The surface that this nanobody covered on glutaminase (glsA) from Synechocystis sp. consisted of one face of a helix and the loops beside it. Every structure and binding outcome described here was computed, and none came from an assay.

Target sequence: MGIGVNSDPKVVHHQSIPKPNAMAIANYRAITTKQWQTWVEAARLQALNGKLPQYIPQLSLVDPGNFALDIGDQNGIIYEAGDTDLTFSLMSVVKPFLWLYILHHRGWQWAEQKVGDRPSHLPFNSVEQLEQDGGYPRNTMVNSGAICLAGHIPGATIEQRCENFLTWLNHTAQCQLWLDQELLASVHSLPNPRNLAIAHLLAAKGYVEDATLALETYNQLCCLSGCLKDLFKLGLMLQCPQPPLQPDTTARVKATMAKAGLYEMSEAFFRRTGFICKSGVSGLILACLPAPSPTIFACYSPPLNEEGNPVAPLALLEFLAEFTSRN

Starting nanobody, numbered sequentially rather than by an antibody scheme: EVQLVESGGGLVQPGGSLRLSCAASGFTFSSYGMAWYRQAPGKGRELVAGIYSGGSTSYADSVKGRFTISRDNAKNTLYLQMNSLRPEDTAVYYCATSQWLEYGHKTDYWGQGTLVTVSS

Predicted complex (target, then binder):
Amino acid sequence: MGIGVNSDPKVVHHQSIPKPNAMAIANYRAITTKQWQTWVEAARLQALNGKLPQYIPQLSLVDPGNFALDIGDQNGIIYEAGDTDLTFSLMSVVKPFLWLYILHHRGWQWAEQKVGDRPSHLPFNSVEQLEQDGGYPRNTMVNSGAICLAGHIPGATIEQRCENFLTWLNHTAQCQLWLDQELLASVHSLPNPRNLAIAHLLAAKGYVEDATLALETYNQLCCLSGCLKDLFKLGLMLQCPQPPLQPDTTARVKATMAKAGLYEMSEAFFRRTGFICKSGVSGLILACLPAPSPTIFACYSPPLNEEGNPVAPLALLEFLAEFTSRN
Amino acid sequence: EVQLVESGGGLVQPGGSLRLSCAASGFTFSSYGMAWYRQAPGKGRELVAGIYSGGSTSYADSVKGRFTISRDNAKNTLYLQMNSLRPEDTAVYYCATSQWLEYGHKTDYWGQGTLVTVSS
Repeated sequence: MGIGVNSDPKVVHHQSIPKPNAMAIANYRAITTKQWQTWVEAARLQALNGKLPQYIPQLSLVDPGNFALDIGDQNGIIYEAGDTDLTFSLMSVVKPFLWLYILHHRGWQWAEQKVGDRPSHLPFNSVEQLEQDGGYPRNTMVNSGAICLAGHIPGATIEQRCENFLTWLNHTAQCQLWLDQELLASVHSLPNPRNLAIAHLLAAKGYVEDATLALETYNQLCCLSGCLKDLFKLGLMLQCPQPPLQPDTTARVKATMAKAGLYEMSEAFFRRTGFICKSGVSGLILACLPAPSPTIFACYSPPLNEEGNPVAPLALLEFLAEFTSRN
Repeated sequence: EVQLVESGGGLVQPGGSLRLSCAASGFTFSSYGMAWYRQAPGKGRELVAGIYSGGSTSYADSVKGRFTISRDNAKNTLYLQMNSLRPEDTAVYYCATSQWLEYGHKTDYWGQGTLVTVSS
């Protein structure tokens, strides 16, 4: 949407979600336990061809066989597999909730002056895309948008900014997320010249006040960690928002996820399946599955494909999409 | 055509050792991750150990420290070294892989299995 229409002072526009090419209506509760077990086995076998990320040392050392899956709705869990007590960082999965935070507290009209809602033509961490757009980030699922928004979380220090966001998110979604200090140290142990350049360009163009505060707040948000139950509750918040969180606000977040939540494959995958997803390099996919019952898919499996999406969670979503198109 | 042929199973006393082999053919062996699964009588099939395409390994909790997965790409062979065997390790052991095909379809390949019996 991103429109600042000064001559039309009071029009409230709902963010539209692009329609998928085929509407799949699914009764996920009709899938048998044996079918789920077969799909999980096949998905985990596919994950053997994935790789752990090497650029964050703590993520490169996890057990690649770690696995946890919940699928369910507001009435409870439909299917659960793996070790649901495993902990993981959110990494990029935090980005939808940062967008939700900003939209909830600052409103859409303020937020659109800082970030757009369009797909990027270049990679999610591209400095060139940000330069071409005069420092205006394409959307909140790319690093420039997320760093920009992190720079606008209130707080006198980086730690206060992270704590303000964390406390709000835990309260609103009823989660028990925490800042993983060992992972944060691991993130600091390697240079990230692309994110540094992005933060400086945002500051130079006036989109953030302080490049260092924005970047370091962003780094801390990416290191917020939890377990599968927390991830499921984050999905439930998006699918079934409760007051004071407005449905229009979560709808805007989901529209951005549909366009940009799975890197290069985002729009094609959404148009084919109707599934609204966000992946994270720790091995996460959080997905909102279509009606008639608002359904949440939350899955953790560390091995990634070449685009950086987790292999087993993506395979499970492909099996679900195929199953729902036949039934 | 992809073929996976397990060997090395047999009868062994508790505390003993066995080394399983899986001869692979019909694909570029070094490009794919490989796994050992097992199925005990009356139970579902479970992952025992995996060797991922990036070289990382993973083990079921029940076998950690006792079993070692490895591969020899020059011989197109996957191995499972099983030490400190216990009666609950008794199962048919399968070698498995998955290959990515178009449109999200995967073809899973399984060997016929080799029986390991751990008993006095």

In the starting model, target L45 lay against binder Y37, A96, S98, D108 and W110. Binder G33, S53 and S98 hydrogen-bonded to target N49, while binder Y52 rested on target A47, L48, P64 and P303. Salt bridges joined the binder's framework residues R45 and K64 to target E41 and D63, respectively. Each mutant was made from, and compared with, the best binder so far, called the incumbent.

The first mutant, L101→S + T107→Y, altered two CDR3 residues that had no lasting contact with the target. It was predicted to bind worse. Neither replacement engaged the target, and although binder Y37 gained a hydrogen bond, binder A35, S53 and S58 each lost a contact. Any harm was probably indirect, through the shape of the loop.

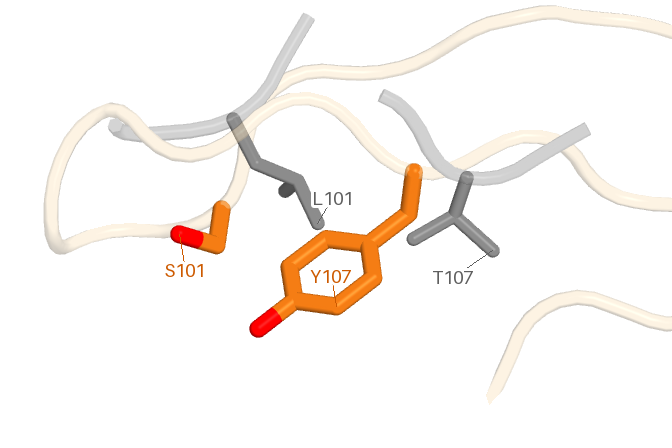
L101→S + T107→Y, with old side chains gray and new ones orange; target residues, blue in close-ups, are too distant to appear here. Each close-up shows one of several predicted models, with close polar atoms joined by dashes; the discussion ignores those that don't recur across predictions.

S58→T + T107→Y paired the same tyrosine with a change at CDR2 S58, which hydrogen-bonded to target D63 and the G65 backbone and touched P64. Predicted binding was about the same, so the starting design remained the incumbent. Threonine kept the bond to D63 and leaned against G65, suggesting that a small hydroxyl-bearing residue could stand in for serine.

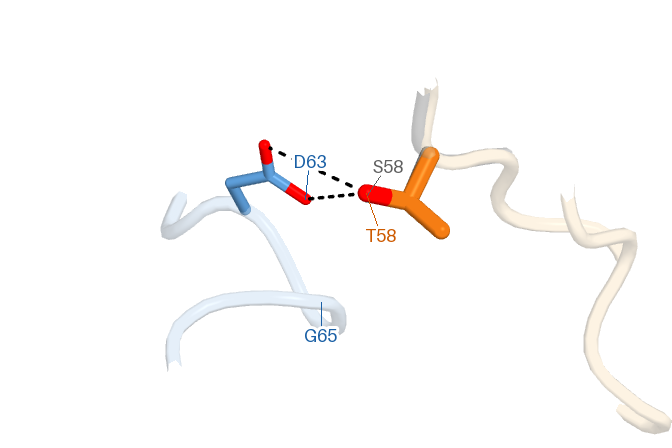
S58→T beside target D63 and G65, with the old binder overlaid on the new pose.

In K106→F + T107→Y, the tyrosine accompanied replacement of a CDR3 lysine that lay against target Q46. This mutant was predicted to bind better and became the incumbent. The binder shifted, with F106 on Q46 and Y107 still lacking a steady partner. A flat ring may have suited the glutamine's surface better than a flexible, charged chain, though neither mutation was tested alone.

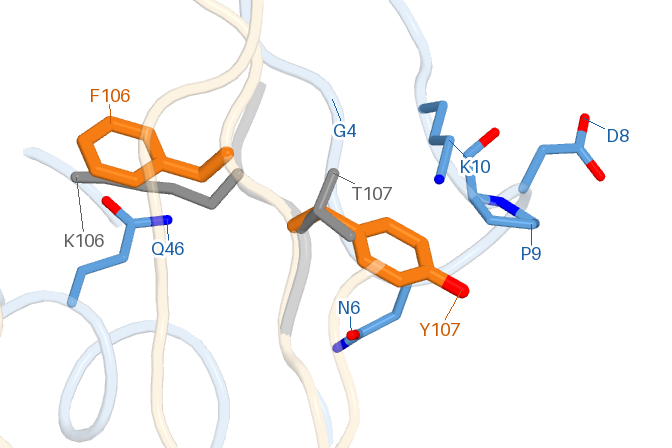
K106→F + T107→Y near target Q46, N6 and P9, with the old binder overlaid on the new pose.

S56→Y + F106→K enlarged a CDR2 serine that only grazed target L52 and P64, and exchanged the ring on target Q46 for lysine. The result was predicted to bind far worse. Y56 settled against L52 and P64, and K106 hydrogen-bonded to Q46, but binder S58 lost both its hydrogen bonds. The added bulk may have displaced CDR2 from its polar partners.

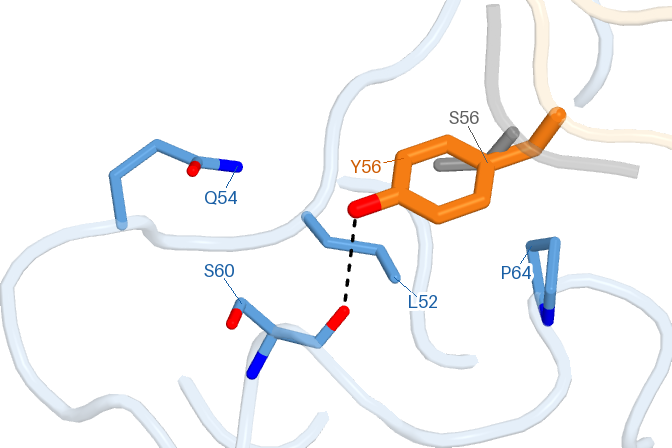
S56→Y among target L52, Q54, S60 and P64.

G54→E + F106→K combined that reversion with a mutation at a CDR2 glycine that brushed target K51. It too was predicted to bind far worse. E54 formed no salt bridge with K51, and binder A35, S53 and S58 lost contacts, even as binder Y37 and K106 gained hydrogen bonds. The turn possibly depended on glycine's backbone freedom.

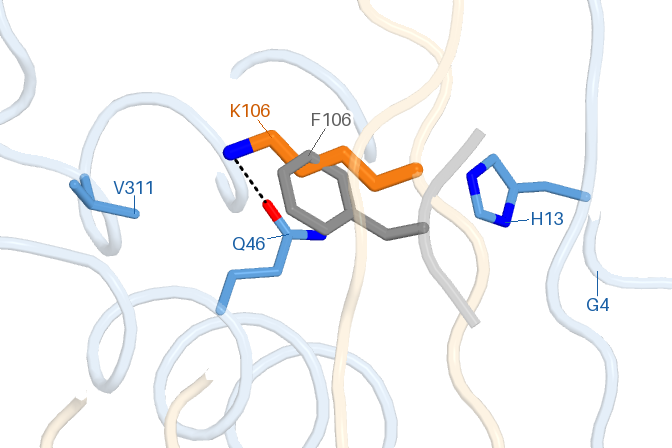
F106→K with target G4, H13, Q46 and V311.

S58→Y + F106→K removed the serine bonded to target D63 and G65, along with the ring on target Q46. Predicted binding was far worse. The model could not place this binder reliably, so there were no contacts to interpret. Tyrosine may simply have been too large for a site that had accepted threonine.

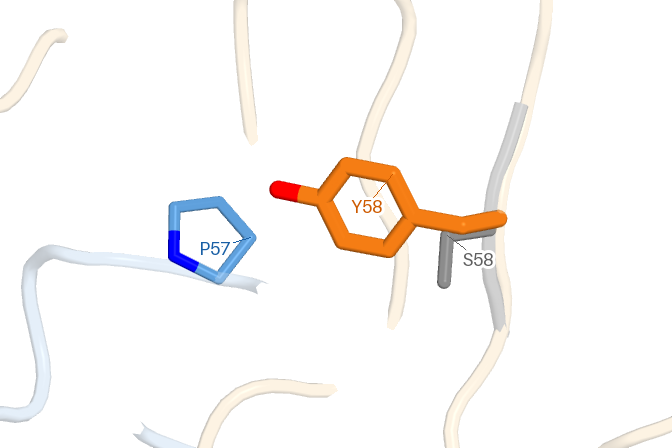
S58→Y near target P57, with the old binder overlaid on the new pose.

F106→K + Y107→T + D108→L undid both accepted mutations and replaced an aspartate resting on target A42 and L45. The mutant was predicted to bind worse. Leucine touched the same two residues, and K106 again bonded to target Q46. A more hydrophobic side chain at 108 apparently did not make up for the lost aromatic pair.

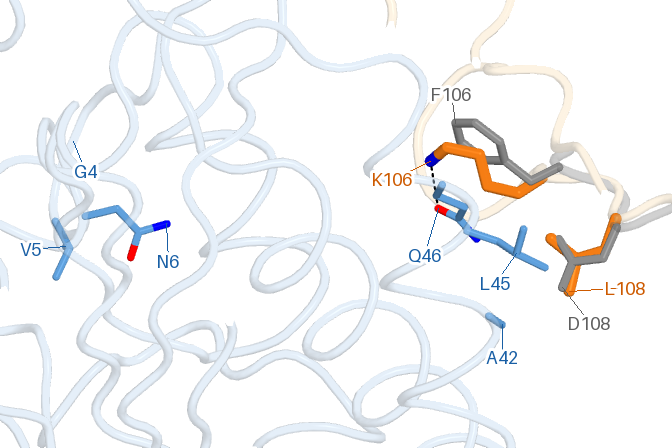
D108→L and F106→K near target A42, L45 and Q46.

G50→S + F106→K added a side chain to a binder glycine at the edge of contact with target L48, and again took the ring off target Q46. Binding was predicted to be essentially unchanged, and the incumbent stayed. S50 still only skimmed L48, while binder Y52 gained a hydrogen bond to the target G65 backbone and some packing was lost elsewhere. Either serine offset the reversion or lysine cost little, which suggested that the other CDR2 mutations had contributed to the three large losses.

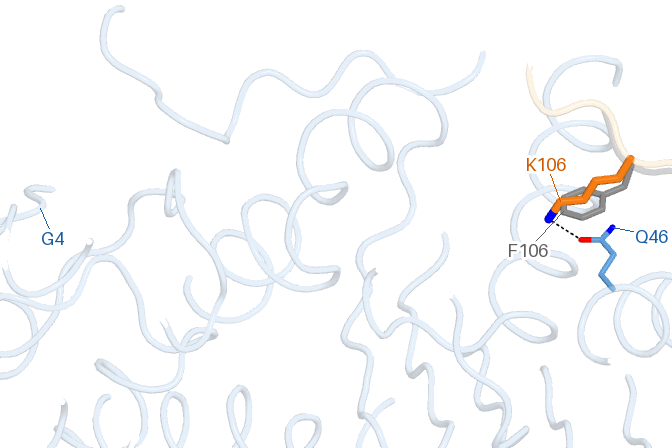
F106→K beside target G4 and Q46.

E102→K + F106→Y + D108→Q changed three CDR3 residues: the first had no steady partner, the second touched target Q46, and the third touched target A42 and L45. Predicted to bind better, this mutant became the incumbent. Y106 spanned target A42, Q46 and F319, Q108 stayed on L45, and binder W100 reached Q46. Broader aromatic packing and removal of a charge beside leucine were plausible causes, but the three contributions could not be separated.

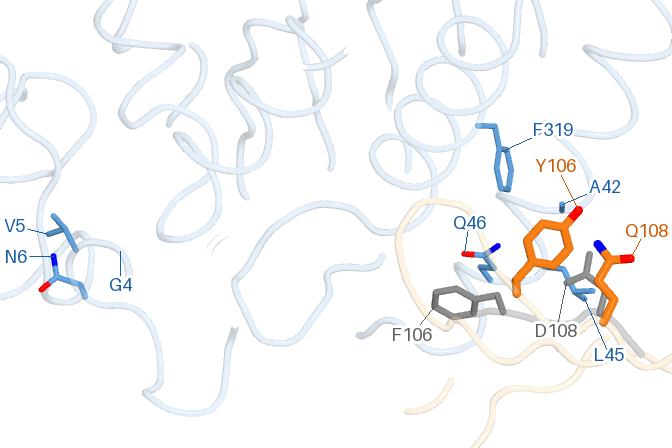
D108→Q and F106→Y near target A42, L45, Q46 and F319.

L101→D put a charge in place of a leucine that made no sustained target contact. The prediction hardly moved, and the mutation was not kept. D101 also found no partner. Binder H105 and Y106 gained hydrogen bonds to target P9 and S7, respectively, perhaps balancing contacts lost at target L45, Q46 and N49.

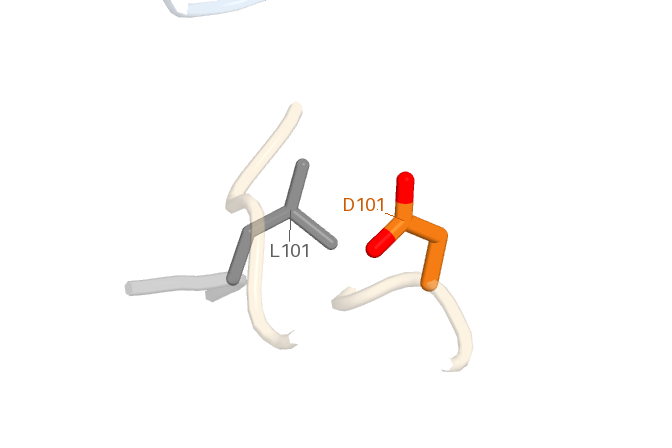
L101→D, with the old binder overlaid on the new pose and no target residue near enough to draw.

S53→F + Q108→D replaced a serine that hydrogen-bonded to the backbone of target L48 and N49, and a glutamine lying on target L45. The pair was predicted to bind worse. F53 retained the main-chain bond to L48 and the packing on target N49 and K51, but had no hydroxyl for the other bonds. That loss, the return of a charge against L45, or both could have been responsible.

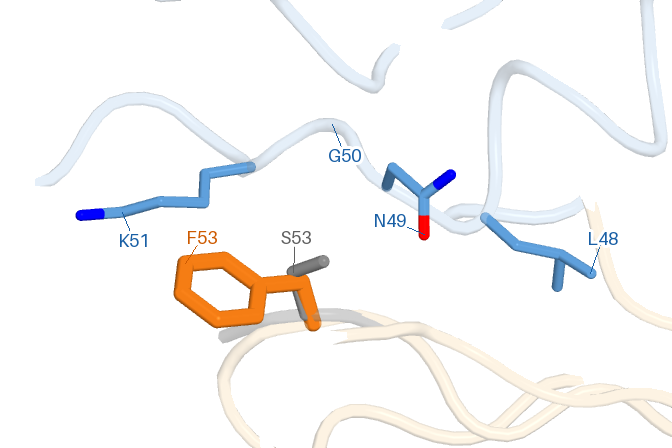
S53→F beside target L48, N49, G50 and K51.

Q99→T + L101→D + Y107→T altered three CDR3 residues, none in steady contact with the target. This mutant was predicted to bind about as well as the incumbent, which was retained. T107 touched target M1, and the loop picked up target V5 and S7 while binder W100 and Y106 gave up some packing. Contacts near the target's N-terminus again seemed to be an exchange with no net gain.

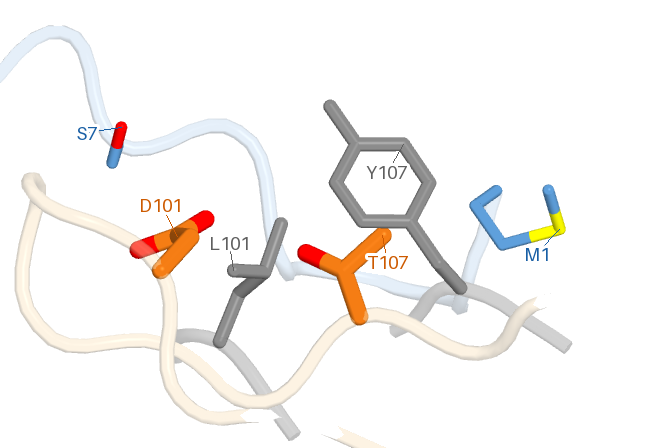
Y107→T and L101→D with target M1 and S7.

W100→R + Y106→W replaced a tryptophan touching target Q46, A315 and E318, and a tyrosine touching target A42, Q46 and F319. The mutant was predicted to bind slightly better and took over as incumbent. R100 had no lasting contact, but W106 both lay on Q46 and hydrogen-bonded to it, and binder Q108 reached A42. Indole offers a broad face and a hydrogen-bond donor together, which may have outweighed the lost packing, although the arginine could also have contributed.

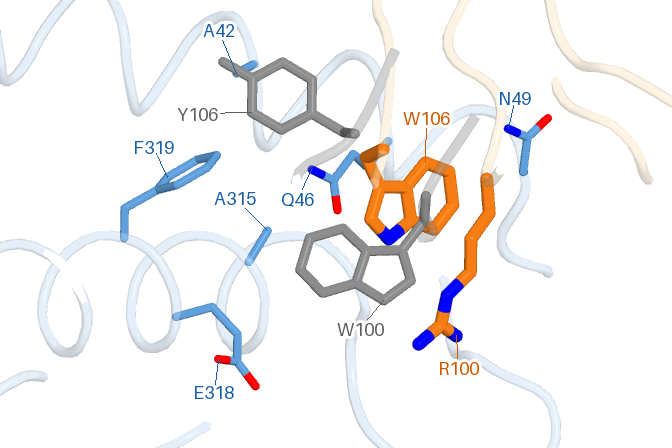
Y106→W and W100→R among target A42, Q46, N49, A315, E318 and F319.

S53→Q + S98→L enlarged two serines that hydrogen-bonded to target N49, the second also touching target L45 and Q46. This combination was predicted to bind far worse. Q53 touched target N49 and K51 but lost the bond to the N49 backbone, whereas L98 kept the serine's contacts. Binder A35 parted from target L48, and binder Y37 and R45 lost their contacts with target E41, suggesting that the extra bulk disturbed the fit along the helix.

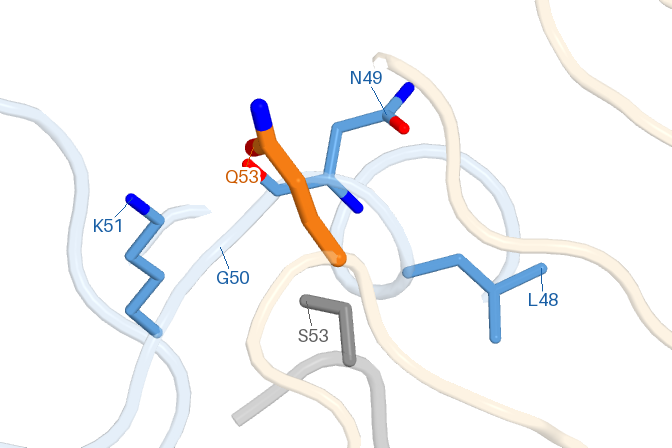
S53→Q beside target L48, N49, G50 and K51.

The best design overall was therefore the W100→R + Y106→W mutant, which differed from the start by W100→R + E102→K + K106→W + T107→Y + D108→Q, all in CDR3. It was predicted to bind far better than the starting nanobody, and its interface was modelled with confidence.

Final sequence: EVQLVESGGGLVQPGGSLRLSCAASGFTFSSYGMAWYRQAPGKGRELVAGIYSGGSTSYADSVKGRFTISRDNAKNTLYLQMNSLRPEDTAVYYCATSQRLKYGHWYQYWGQGTLVTVSS

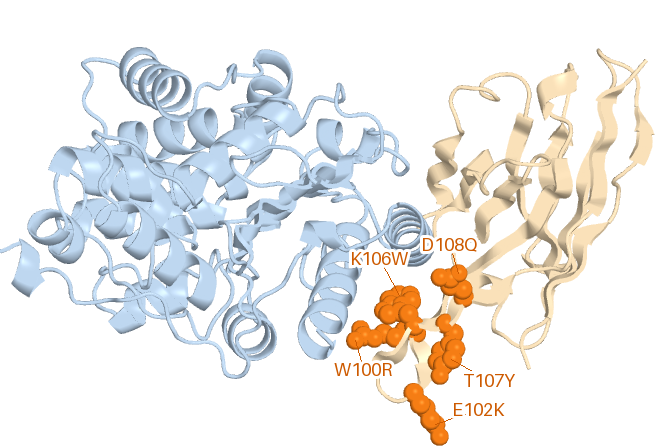
The whole final complex, with the target pale blue, the binder pale orange and side chains that differ from the start as orange spheres.

For this target, the predictions favored a binder that enclosed target L45 with Y37, A96, S98 and W110, covered target L48 and P64 with Y52, and kept the hydrogen bonds to target N49 and the salt bridges from binder R45 and K64. Most of those binder residues were never varied, so their importance rested on modelled contacts. In CDR3, the favored designs had an aromatic residue at 106 against target Q46, preferably tryptophan or tyrosine, and a neutral glutamine at 108 against target L45, although each arrived with other mutations. In CDR2, they kept small hydroxyl-bearing side chains: serine at 53, and serine at 58, where threonine was tolerated. The predictions disfavored combinations with bulky residues at binder positions 53, 56, 58 or 98, or glutamate at 54, and offered no reward for trading contacts on the helix for contacts near the target's N-terminus.